Designing a minibinder against a putative lactoylglutathione lyase relative from Actinomadura citrea

A tryptophan on a β-strand is the landmark of this site, with a leucine beside it and cysteines and acidic side chains nearby. It belongs to our target, a putative enzyme related to lactoylglutathione lyase from Actinomadura citrea, and the binder facing it has 71 residues. None of these binders has been made or tested, so the structures and binding effects are all predictions.

Target sequence: MGIRINGIVIDANDLDLLAEFWSRLLGLAITRREDDWISLGPHFAMQKVPEAKGVKNRVHFDLVADDFPQAVALAVELGASPVGEMQEDLWQVWRDPEGNEFCICVS

Starting binder: SLVTFDVRFRDADGNAYEVTLTPDESEGLSLRQIFLMLLDRAQRRYGASPNVRRAAARGIREVLLAYAAAR

The two are predicted to dock like this:
Amino acid sequence: MGIRINGIVIDANDLDLLAEFWSRLLGLAITRREDDWISLGPHFAMQKVPEAKGVKNRVHFDLVADDFPQAVALAVELGASPVGEMQEDLWQVWRDPEGNEFCICVS
Amino acid sequence: SLVTFDVRFRDADGNAYEVTLTPDESEGLSLRQIFLMLLDRAQRRYGASPNVRRAAARGIREVLLAYAAAR
Repeated sequence: MGIRINGIVIDANDLDLLAEFWSRLLGLAITRREDDWISLGPHFAMQKVPEAKGVKNRVHFDLVADDFPQAVALAVELGASPVGEMQEDLWQVWRDPEGNEFCICVS
Repeated sequence: SLVTFDVRFRDADGNAYEVTLTPDESEGLSLRQIFLMLLDRAQRRYGASPNVRRAAARGIREVLLAYAAAR
């Protein structure tokens, strides 16, 4: 009863590029594709917007990697870039291809 | 999580400290979140001096890396 999170939507400038990135990084199939919307299952989607990202995001994914070196290699291959160095040997901040910050954490 | 995170550490002056997160408190959290919660708890309990912060961070990191390696 009440209000609950149904899902997460990331605003994207290049919808196909960003959806492909997150689809491959997380192993989530694209389940719906429209001109201004792509779904990665029922609870995660990208929406096309004209505005470029301007400042550091105040919301981010905190991802856990089963194999941290492999996750780093995959993130680089898919077009992410690291932000600074490994933190406390436990996590590292990354940016997706459109500059959205997220963390990859040791499992 | 069924794991209690119990971190005991000493600063450069030999003072002893302890911080804990219970399984209920750590359930569903990443090791980053657990690190930050333990560090915050240590600083709230013992003060936020650079000496305490450094010792806590080192002790917490050691415990969490050992936990990760055992999984």

At the start, the binder's first helix lays Leu31 against the target's Leu90 and Val106, Arg32 against Trp91, Cys103 and Cys105, and Phe35 against Glu88, Leu90 and Trp91. In the loop just before it, Ser30 hydrogen-bonds to the target's Asp62. From the second helix, Arg61 lies along the target's Glu88 and Asp89 and forms a salt bridge with Glu88, while Leu64 touches Leu90 and Leu65 touches Asp89 and Leu90.

Every mutation is made in the binder. Each design is built on and compared with the best one so far, called the baseline.

Design 1. Carrying Ala68Arg, the binder is predicted to interact more strongly with the target than the starting design does. The alanine, on the second helix, hardly reaches the target's Val106 and Ser107. Arginine packs against Val106 and hydrogen-bonds to the backbone of Ser107, the end of the target chain. The binder's Arg71 also gains a bond to that backbone, although Leu31 leaves Val106. A long side chain with a hydrogen-bonding tip seems to suit this gap, and the design becomes the baseline.

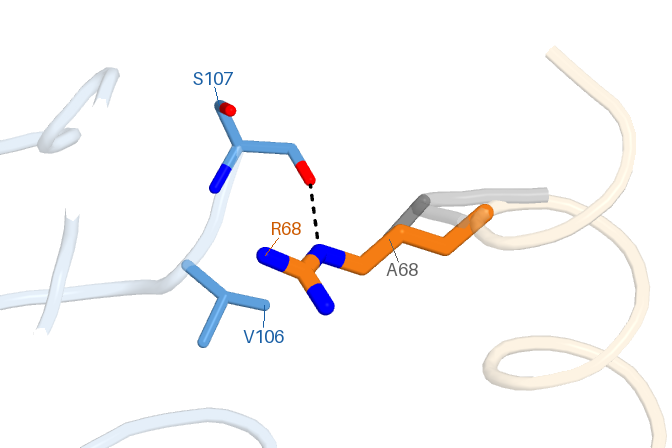
Ala68Arg beside the target's Val106 and Ser107, with the old side chain in gray, the new one in orange and target residues in blue. Each close-up shows one of several predicted models, with close polar atoms joined by dashes; a bond that most other predictions lack is treated as absent in the text.

Design 2. Once Ser30Ile is made, the modelled grip is far looser than the baseline's. Serine offers its hydroxyl to the target's Asp62, whereas with isoleucine the binder has no reliable placement. A branched hydrocarbon cannot make that hydrogen bond and may crowd the carboxylate. Serine stays.

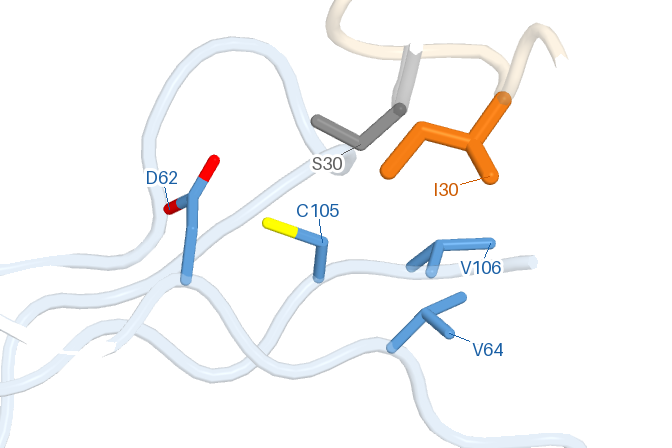
Ser30Ile with the target's Asp62, Val64, Cys105 and Val106.

Design 3. With Leu64Met and Arg68Trp together, the binder is expected to attach much less firmly. In the baseline, Leu64 rests on the target's Leu90 and Arg68 holds Val106 and Ser107; the mutant yields no trustworthy complex. A rigid indole may be a poor substitute for arginine's flexible reach, but the methionine could also be responsible. Neither is kept.

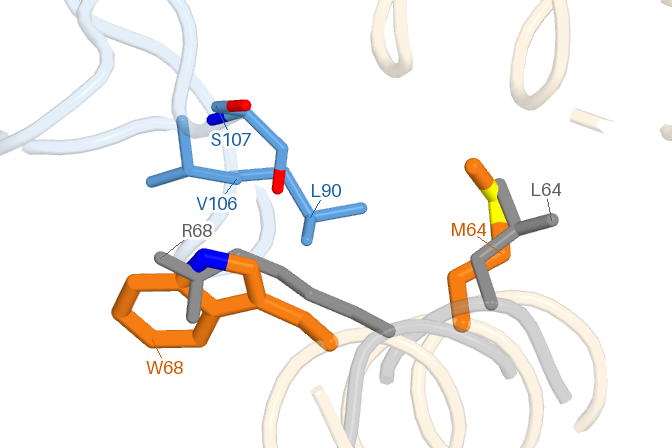
Arg68Trp and Leu64Met with the target's Leu90, Val106 and Ser107.

Design 4. Arg32Phe gives a computed interaction far weaker than that of the baseline. Arginine lies across the target's Trp91, Cys103 and Cys105, neighbours that might seem to invite an aromatic ring, yet the mutant cannot be placed with confidence. The target's Asp62 is also close, so this position may need a positive charge as well as a flexible stem. The baseline stands.

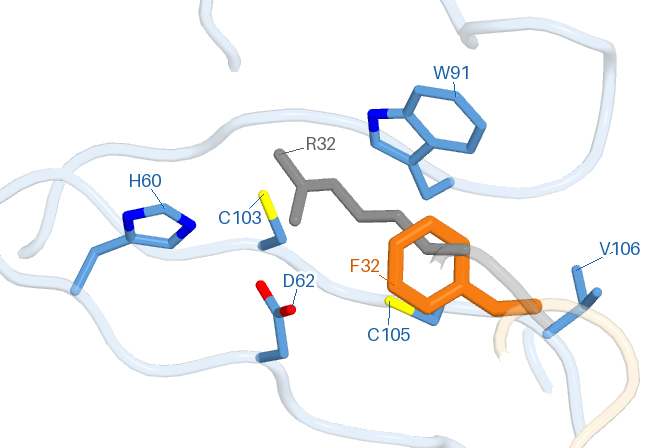
Arg32Phe among the target's His60, Asp62, Trp91, Cys103, Cys105 and Val106.

Design 5. Once Arg61Asp is made, the binder is predicted to grip more loosely. The salt bridge to the target's Glu88 disappears, and although aspartate still touches Asp89, it puts a negative charge near both acids. The binder's Arg32 also loses Cys103, and Leu64 loses Leu90. Repulsion in place of attraction is a likely cause, and the mutation is dropped.

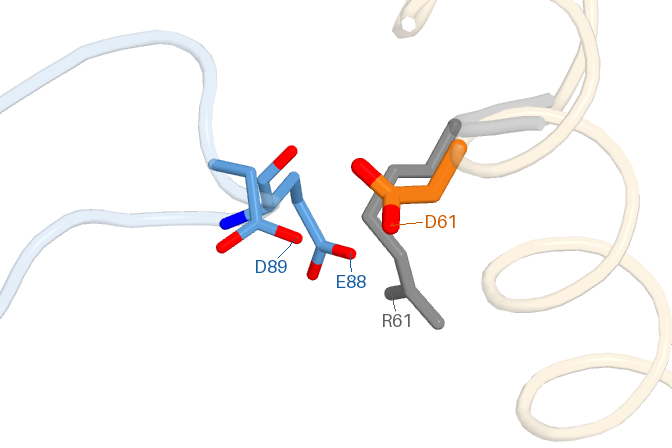
Arg61Asp facing the target's Glu88 and Asp89.

Design 6. Carrying Leu31Val and Leu36Trp, both on the first helix, the binder attaches less firmly in the model. Valine keeps the target's Leu90 and adds Val106, tryptophan packs against the Trp91 that Leu36 only grazes, and Arg32 now leans on Asp62. These added contacts do not explain the loss, and the two mutations cannot be judged separately. Both are set aside.

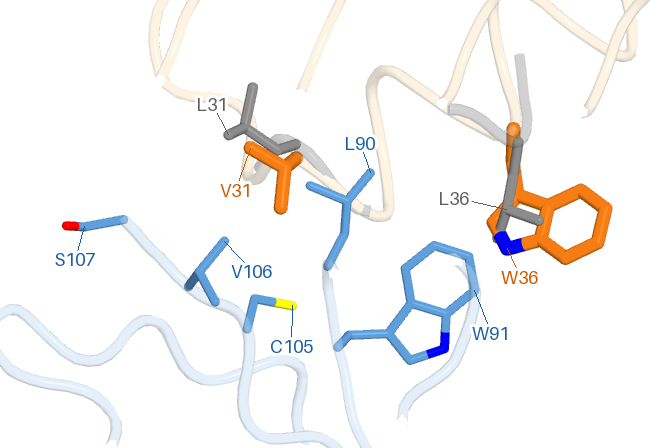
Leu31Val and Leu36Trp with the target's Leu90, Trp91, Cys105, Val106 and Ser107.

Design 7. With Arg32Tyr, the predicted interaction is much weaker than the baseline's. Arginine's packing on the target's Trp91 and cysteines again gives way to an uncertain complex. Adding a hydroxyl does not rescue the ring, which suggests that the trouble lies in rigid bulk, missing charge or both. Arginine remains.

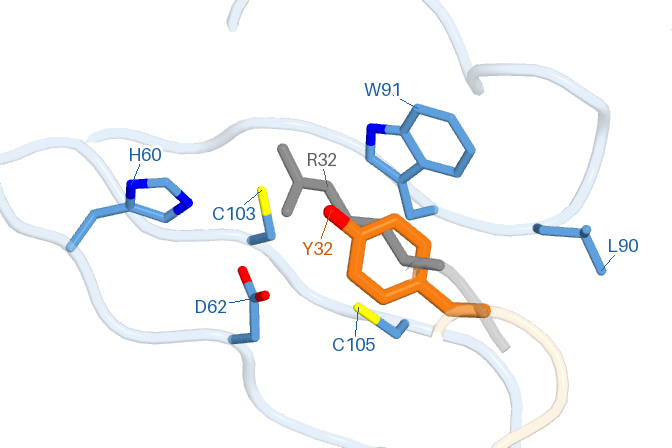
Arg32Tyr among the target's His60, Asp62, Leu90, Trp91, Cys103 and Cys105.

Design 8. Once Arg61Leu is made, the binder is expected to hold the target far more loosely. Leucine cannot replace the salt bridge to the target's Glu88, and no dependable binding arrangement emerges. Both replacements here remove a positive charge from beside two acids, which probably explains why both lose ground, though not why leucine fares worse than aspartate. Arg61 is retained.

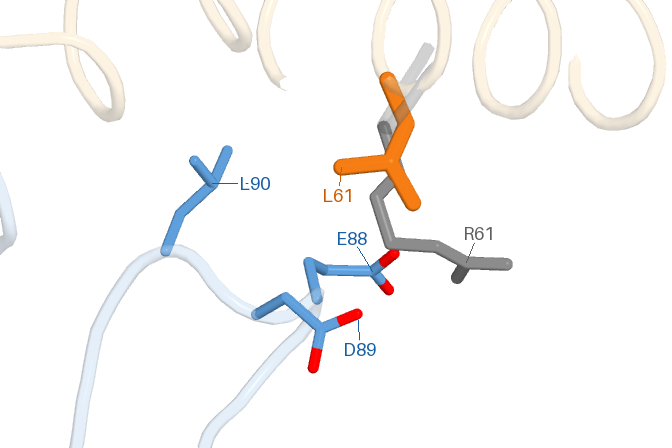
Arg61Leu near the target's Glu88, Asp89 and Leu90.

Design 9. Carrying Ser30Phe and Arg68Tyr, the binder is predicted to attach far less firmly. The pair removes the serine that bonds to the target's Asp62 and the arginine that bonds to Ser107, and the binder's position becomes unresolved. Design 2 shows that a hydrophobic residue at position 30 can be damaging by itself, so this says little about tyrosine at 68. Both are discarded.

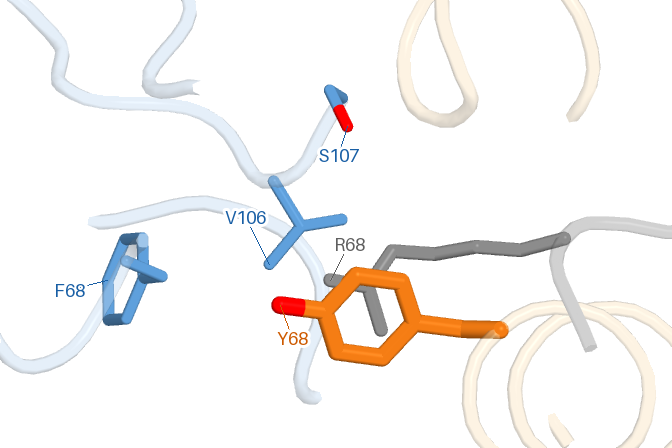
Arg68Tyr with the target's Phe68, Val106 and Ser107.

Design 10. Leu31Trp leaves the binder with a weaker computed interaction than the baseline has. Leucine packs on the target's Leu90, and tryptophan reaches Val106 as well. The smaller valine gains the same contact in design 6, also in a design that loses ground. Leucine's shape may simply fit better, but the contacts do not show why. It stays.

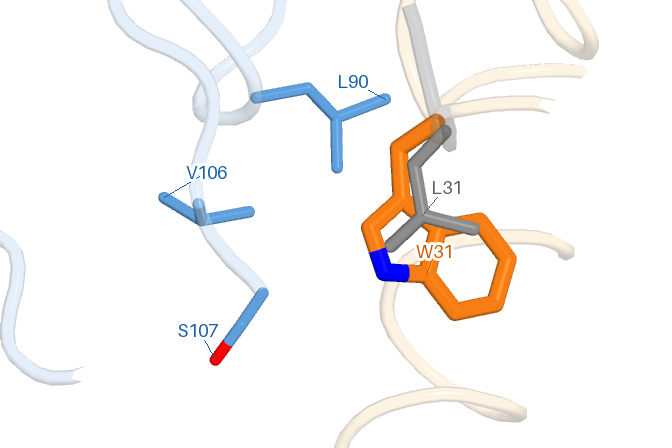
Leu31Trp against the target's Leu90, Val106 and Ser107.

Design 11. Once Arg71Glu is made at the binder's last residue, the predicted grip loosens. Arginine hydrogen-bonds to the backbone of the target's Ser107, while glutamate makes no lasting contact. A carboxylate cannot donate a hydrogen bond to a backbone oxygen, and it may be repelled by the target's chain end. The baseline is unchanged.

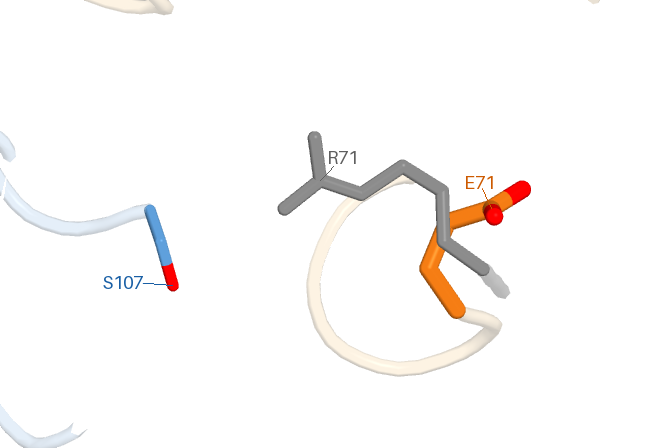
Arg71Glu near the target's Ser107.

Design 12. With Arg71Tyr, the binder is expected to attach less firmly. Tyrosine also gives up the bond to the target's Ser107 and finds no steady partner. Because it is neutral, the simplest reading of both results is that losing arginine's contact is costly even without repulsion. Arg71 is kept.

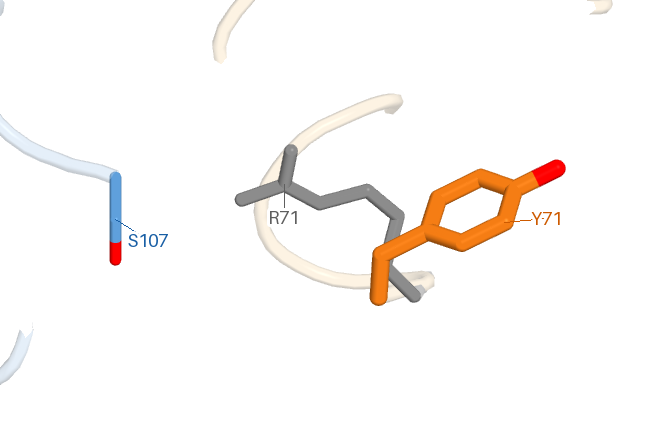
Arg71Tyr near the target's Ser107.

Design 13. Carrying Phe35Gln, the binder forms a far weaker modelled interaction than the baseline. Phenylalanine spans the target's Glu88, Leu90 and Trp91 at the middle of the site, and with glutamine there is no convincing docked structure. A smaller, polar side chain probably cannot cover this largely hydrophobic surface as the ring does. The mutation is not taken forward.

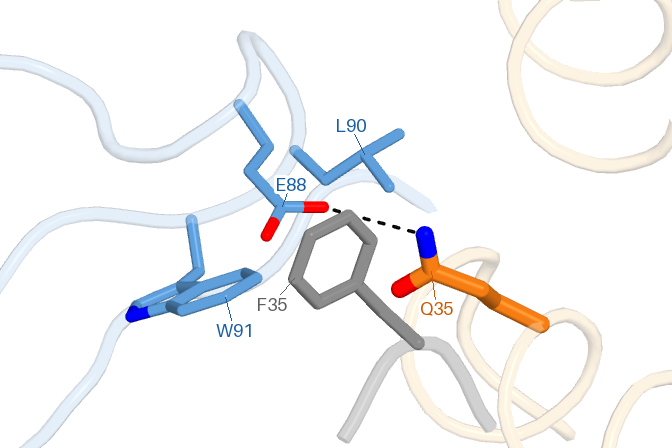
Phe35Gln over the target's Glu88, Leu90 and Trp91.

Design 14. Once Ala57Arg and Leu65Arg are made, the binder is predicted to grip more tightly. Ala57 scarcely meets the target's Glu88, whereas Arg57 forms a salt bridge with it. Arg65 gives up leucine's packing on Asp89 and has no steady contact here, while Arg32 loses Cys103 and Leu64 loses Leu90. Extra positive charge on the second helix plausibly suits the target's acidic loop, though neither mutation can be credited alone. The pair enters the baseline.

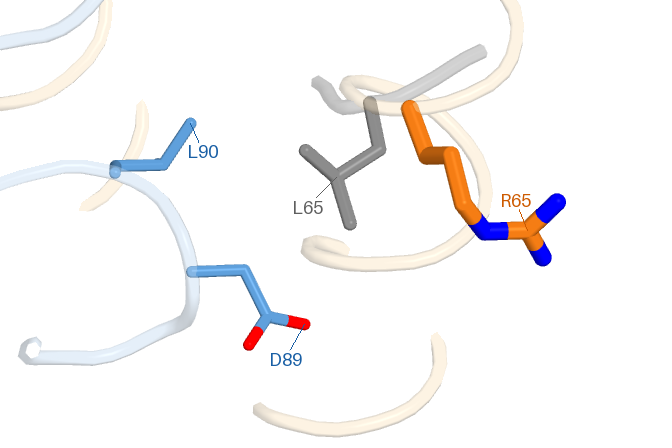
Leu65Arg beside the target's Asp89 and Leu90.

Design 15. Carrying Arg71Tyr on this new baseline, the binder attaches less firmly in the prediction. As before, the hydrogen bond to the target's Ser107 backbone goes and nothing replaces it. The added arginines do not appear to make this contact dispensable, so Arg71 stays.

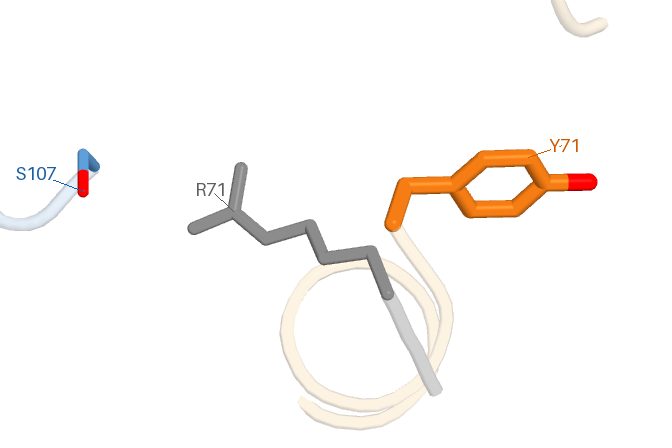
Arg71Tyr, made on the new baseline, with the target's Ser107.

Design 16. With Ser30Lys, the expected interaction is weaker than the baseline's. Ser30 by now only brushes the target's Asp62 and Val64. Lysine packs on Val64 but makes no salt bridge with Asp62, and the first helix loses contacts: Arg32 with Cys105, and Phe35 and Leu36 with Trp91. Every larger residue tried here appears in a poorer design, which suggests that serine's small size matters. Lysine is rejected.

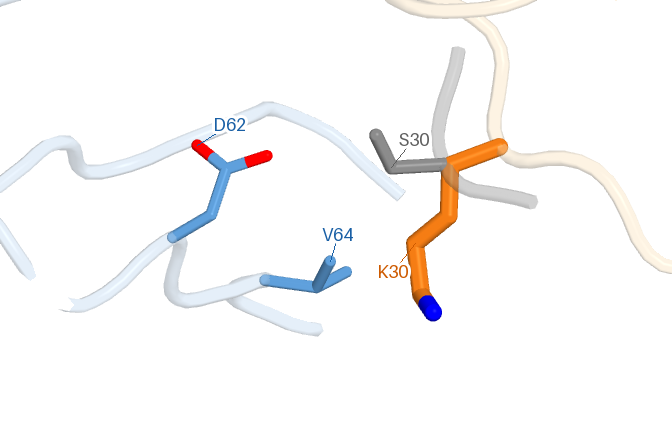
Ser30Lys beside the target's Asp62 and Val64.

Design 17. Once Phe35Arg is made, the computed grip is looser than the baseline's. Arginine touches the same target residues as phenylalanine and adds a salt bridge to Glu88. However, the binder's Leu36 loses Trp91, and Arg68 trades the backbone of Ser107 for that of Asp89 as Leu31 reaches Ser107. Arginine's long stem may cover the patch better than glutamine does, yet less well than a ring. Phe35 remains.

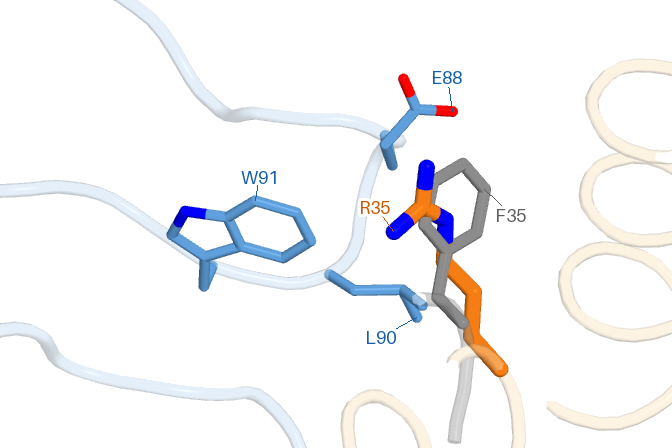
Phe35Arg over the target's Glu88, Leu90 and Trp91.

Design 18. Carrying Pro23Val, the binder is predicted to attach with about equal firmness. Neither residue in this loop makes steady contact with the target. Elsewhere, Arg32 regains the target's Cys103 and Gln33 hydrogen-bonds to Asp62, with no clear benefit. The baseline keeps its proline.

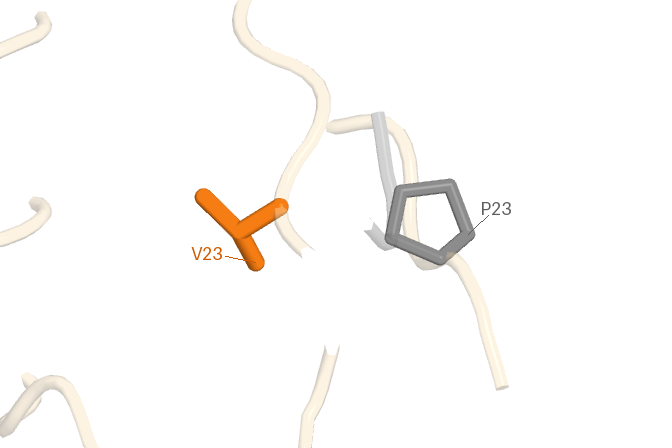
Pro23Val, with no target residue close enough to be drawn.

Design 19. Carrying Arg32Lys, the binder forms a predicted interaction far stronger than that of the baseline. By this stage, Arg32 has a salt bridge to the target's Asp62 and packs on Trp91 and Cys105. Lysine preserves these and also packs against Asp62. Unlike the aromatic replacements, it retains charge and flexibility, and its compact tip may fit better, although so small a change in contacts does not fully explain the gain. The mutation is kept.

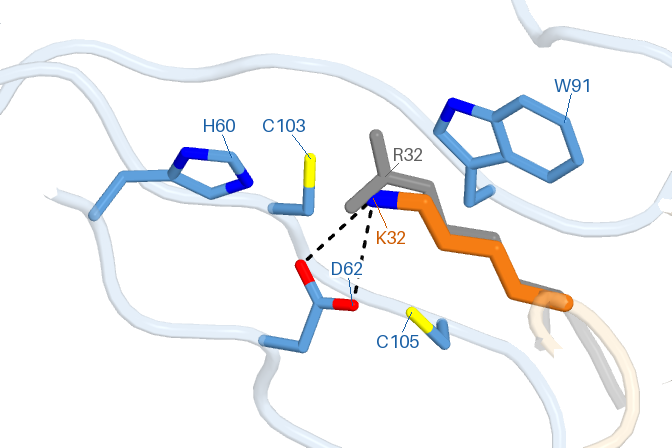
Arg32Lys among the target's His60, Asp62, Trp91, Cys103 and Cys105.

Design 19 is the best overall. It carries Arg32Lys, Ala57Arg, Leu65Arg and Ala68Arg, has a confidently modelled interface, and is predicted to bind far better than the starting design.

Final binder: SLVTFDVRFRDADGNAYEVTLTPDESEGLSLKQIFLMLLDRAQRRYGASPNVRRAARRGIREVLRAYRAAR

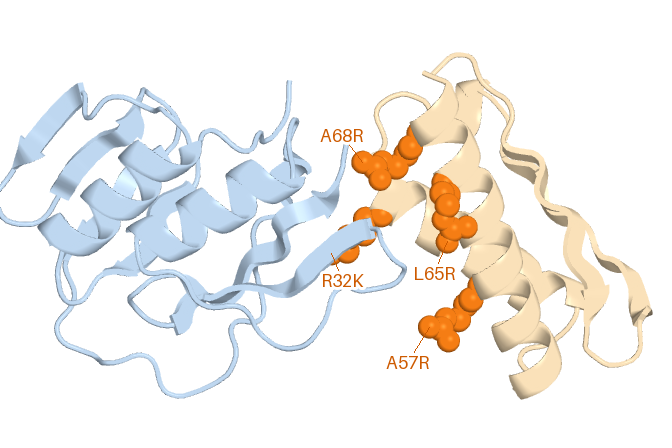
The whole final complex, with the target in pale blue, the binder in pale orange and the side chains that differ from the start as orange spheres.

The predictions favor a hydrophobic centre ringed by positive charge. At the centre, the target's Leu90 and Trp91 are best served by the binder's Phe35, flanked by Leu31 and Leu36. Position 32 favors a flexible, positive side chain, lysine above arginine, that can lie along Trp91 and Cys105 and pair with Asp62. Position 30 does best as a small serine.

Around that centre, the models favor arginines. The binder's Arg57 and Arg61 pair with the target's Glu88, and in the final complex Arg65 pairs with Asp89, although the separate contributions of positions 57 and 65 are unknown. Arg68 packs on Val106 and joins Arg71 in bonding to the backbone of Ser107.

The predictions argue against larger residues at binder position 30, tryptophan at 31, aromatic rings at 32, polar replacements for Phe35, and the loss of arginine at 61 or 71. They also caution against choosing a mutation for its added contacts alone, since several designs touch more of the target and are still predicted to bind less well.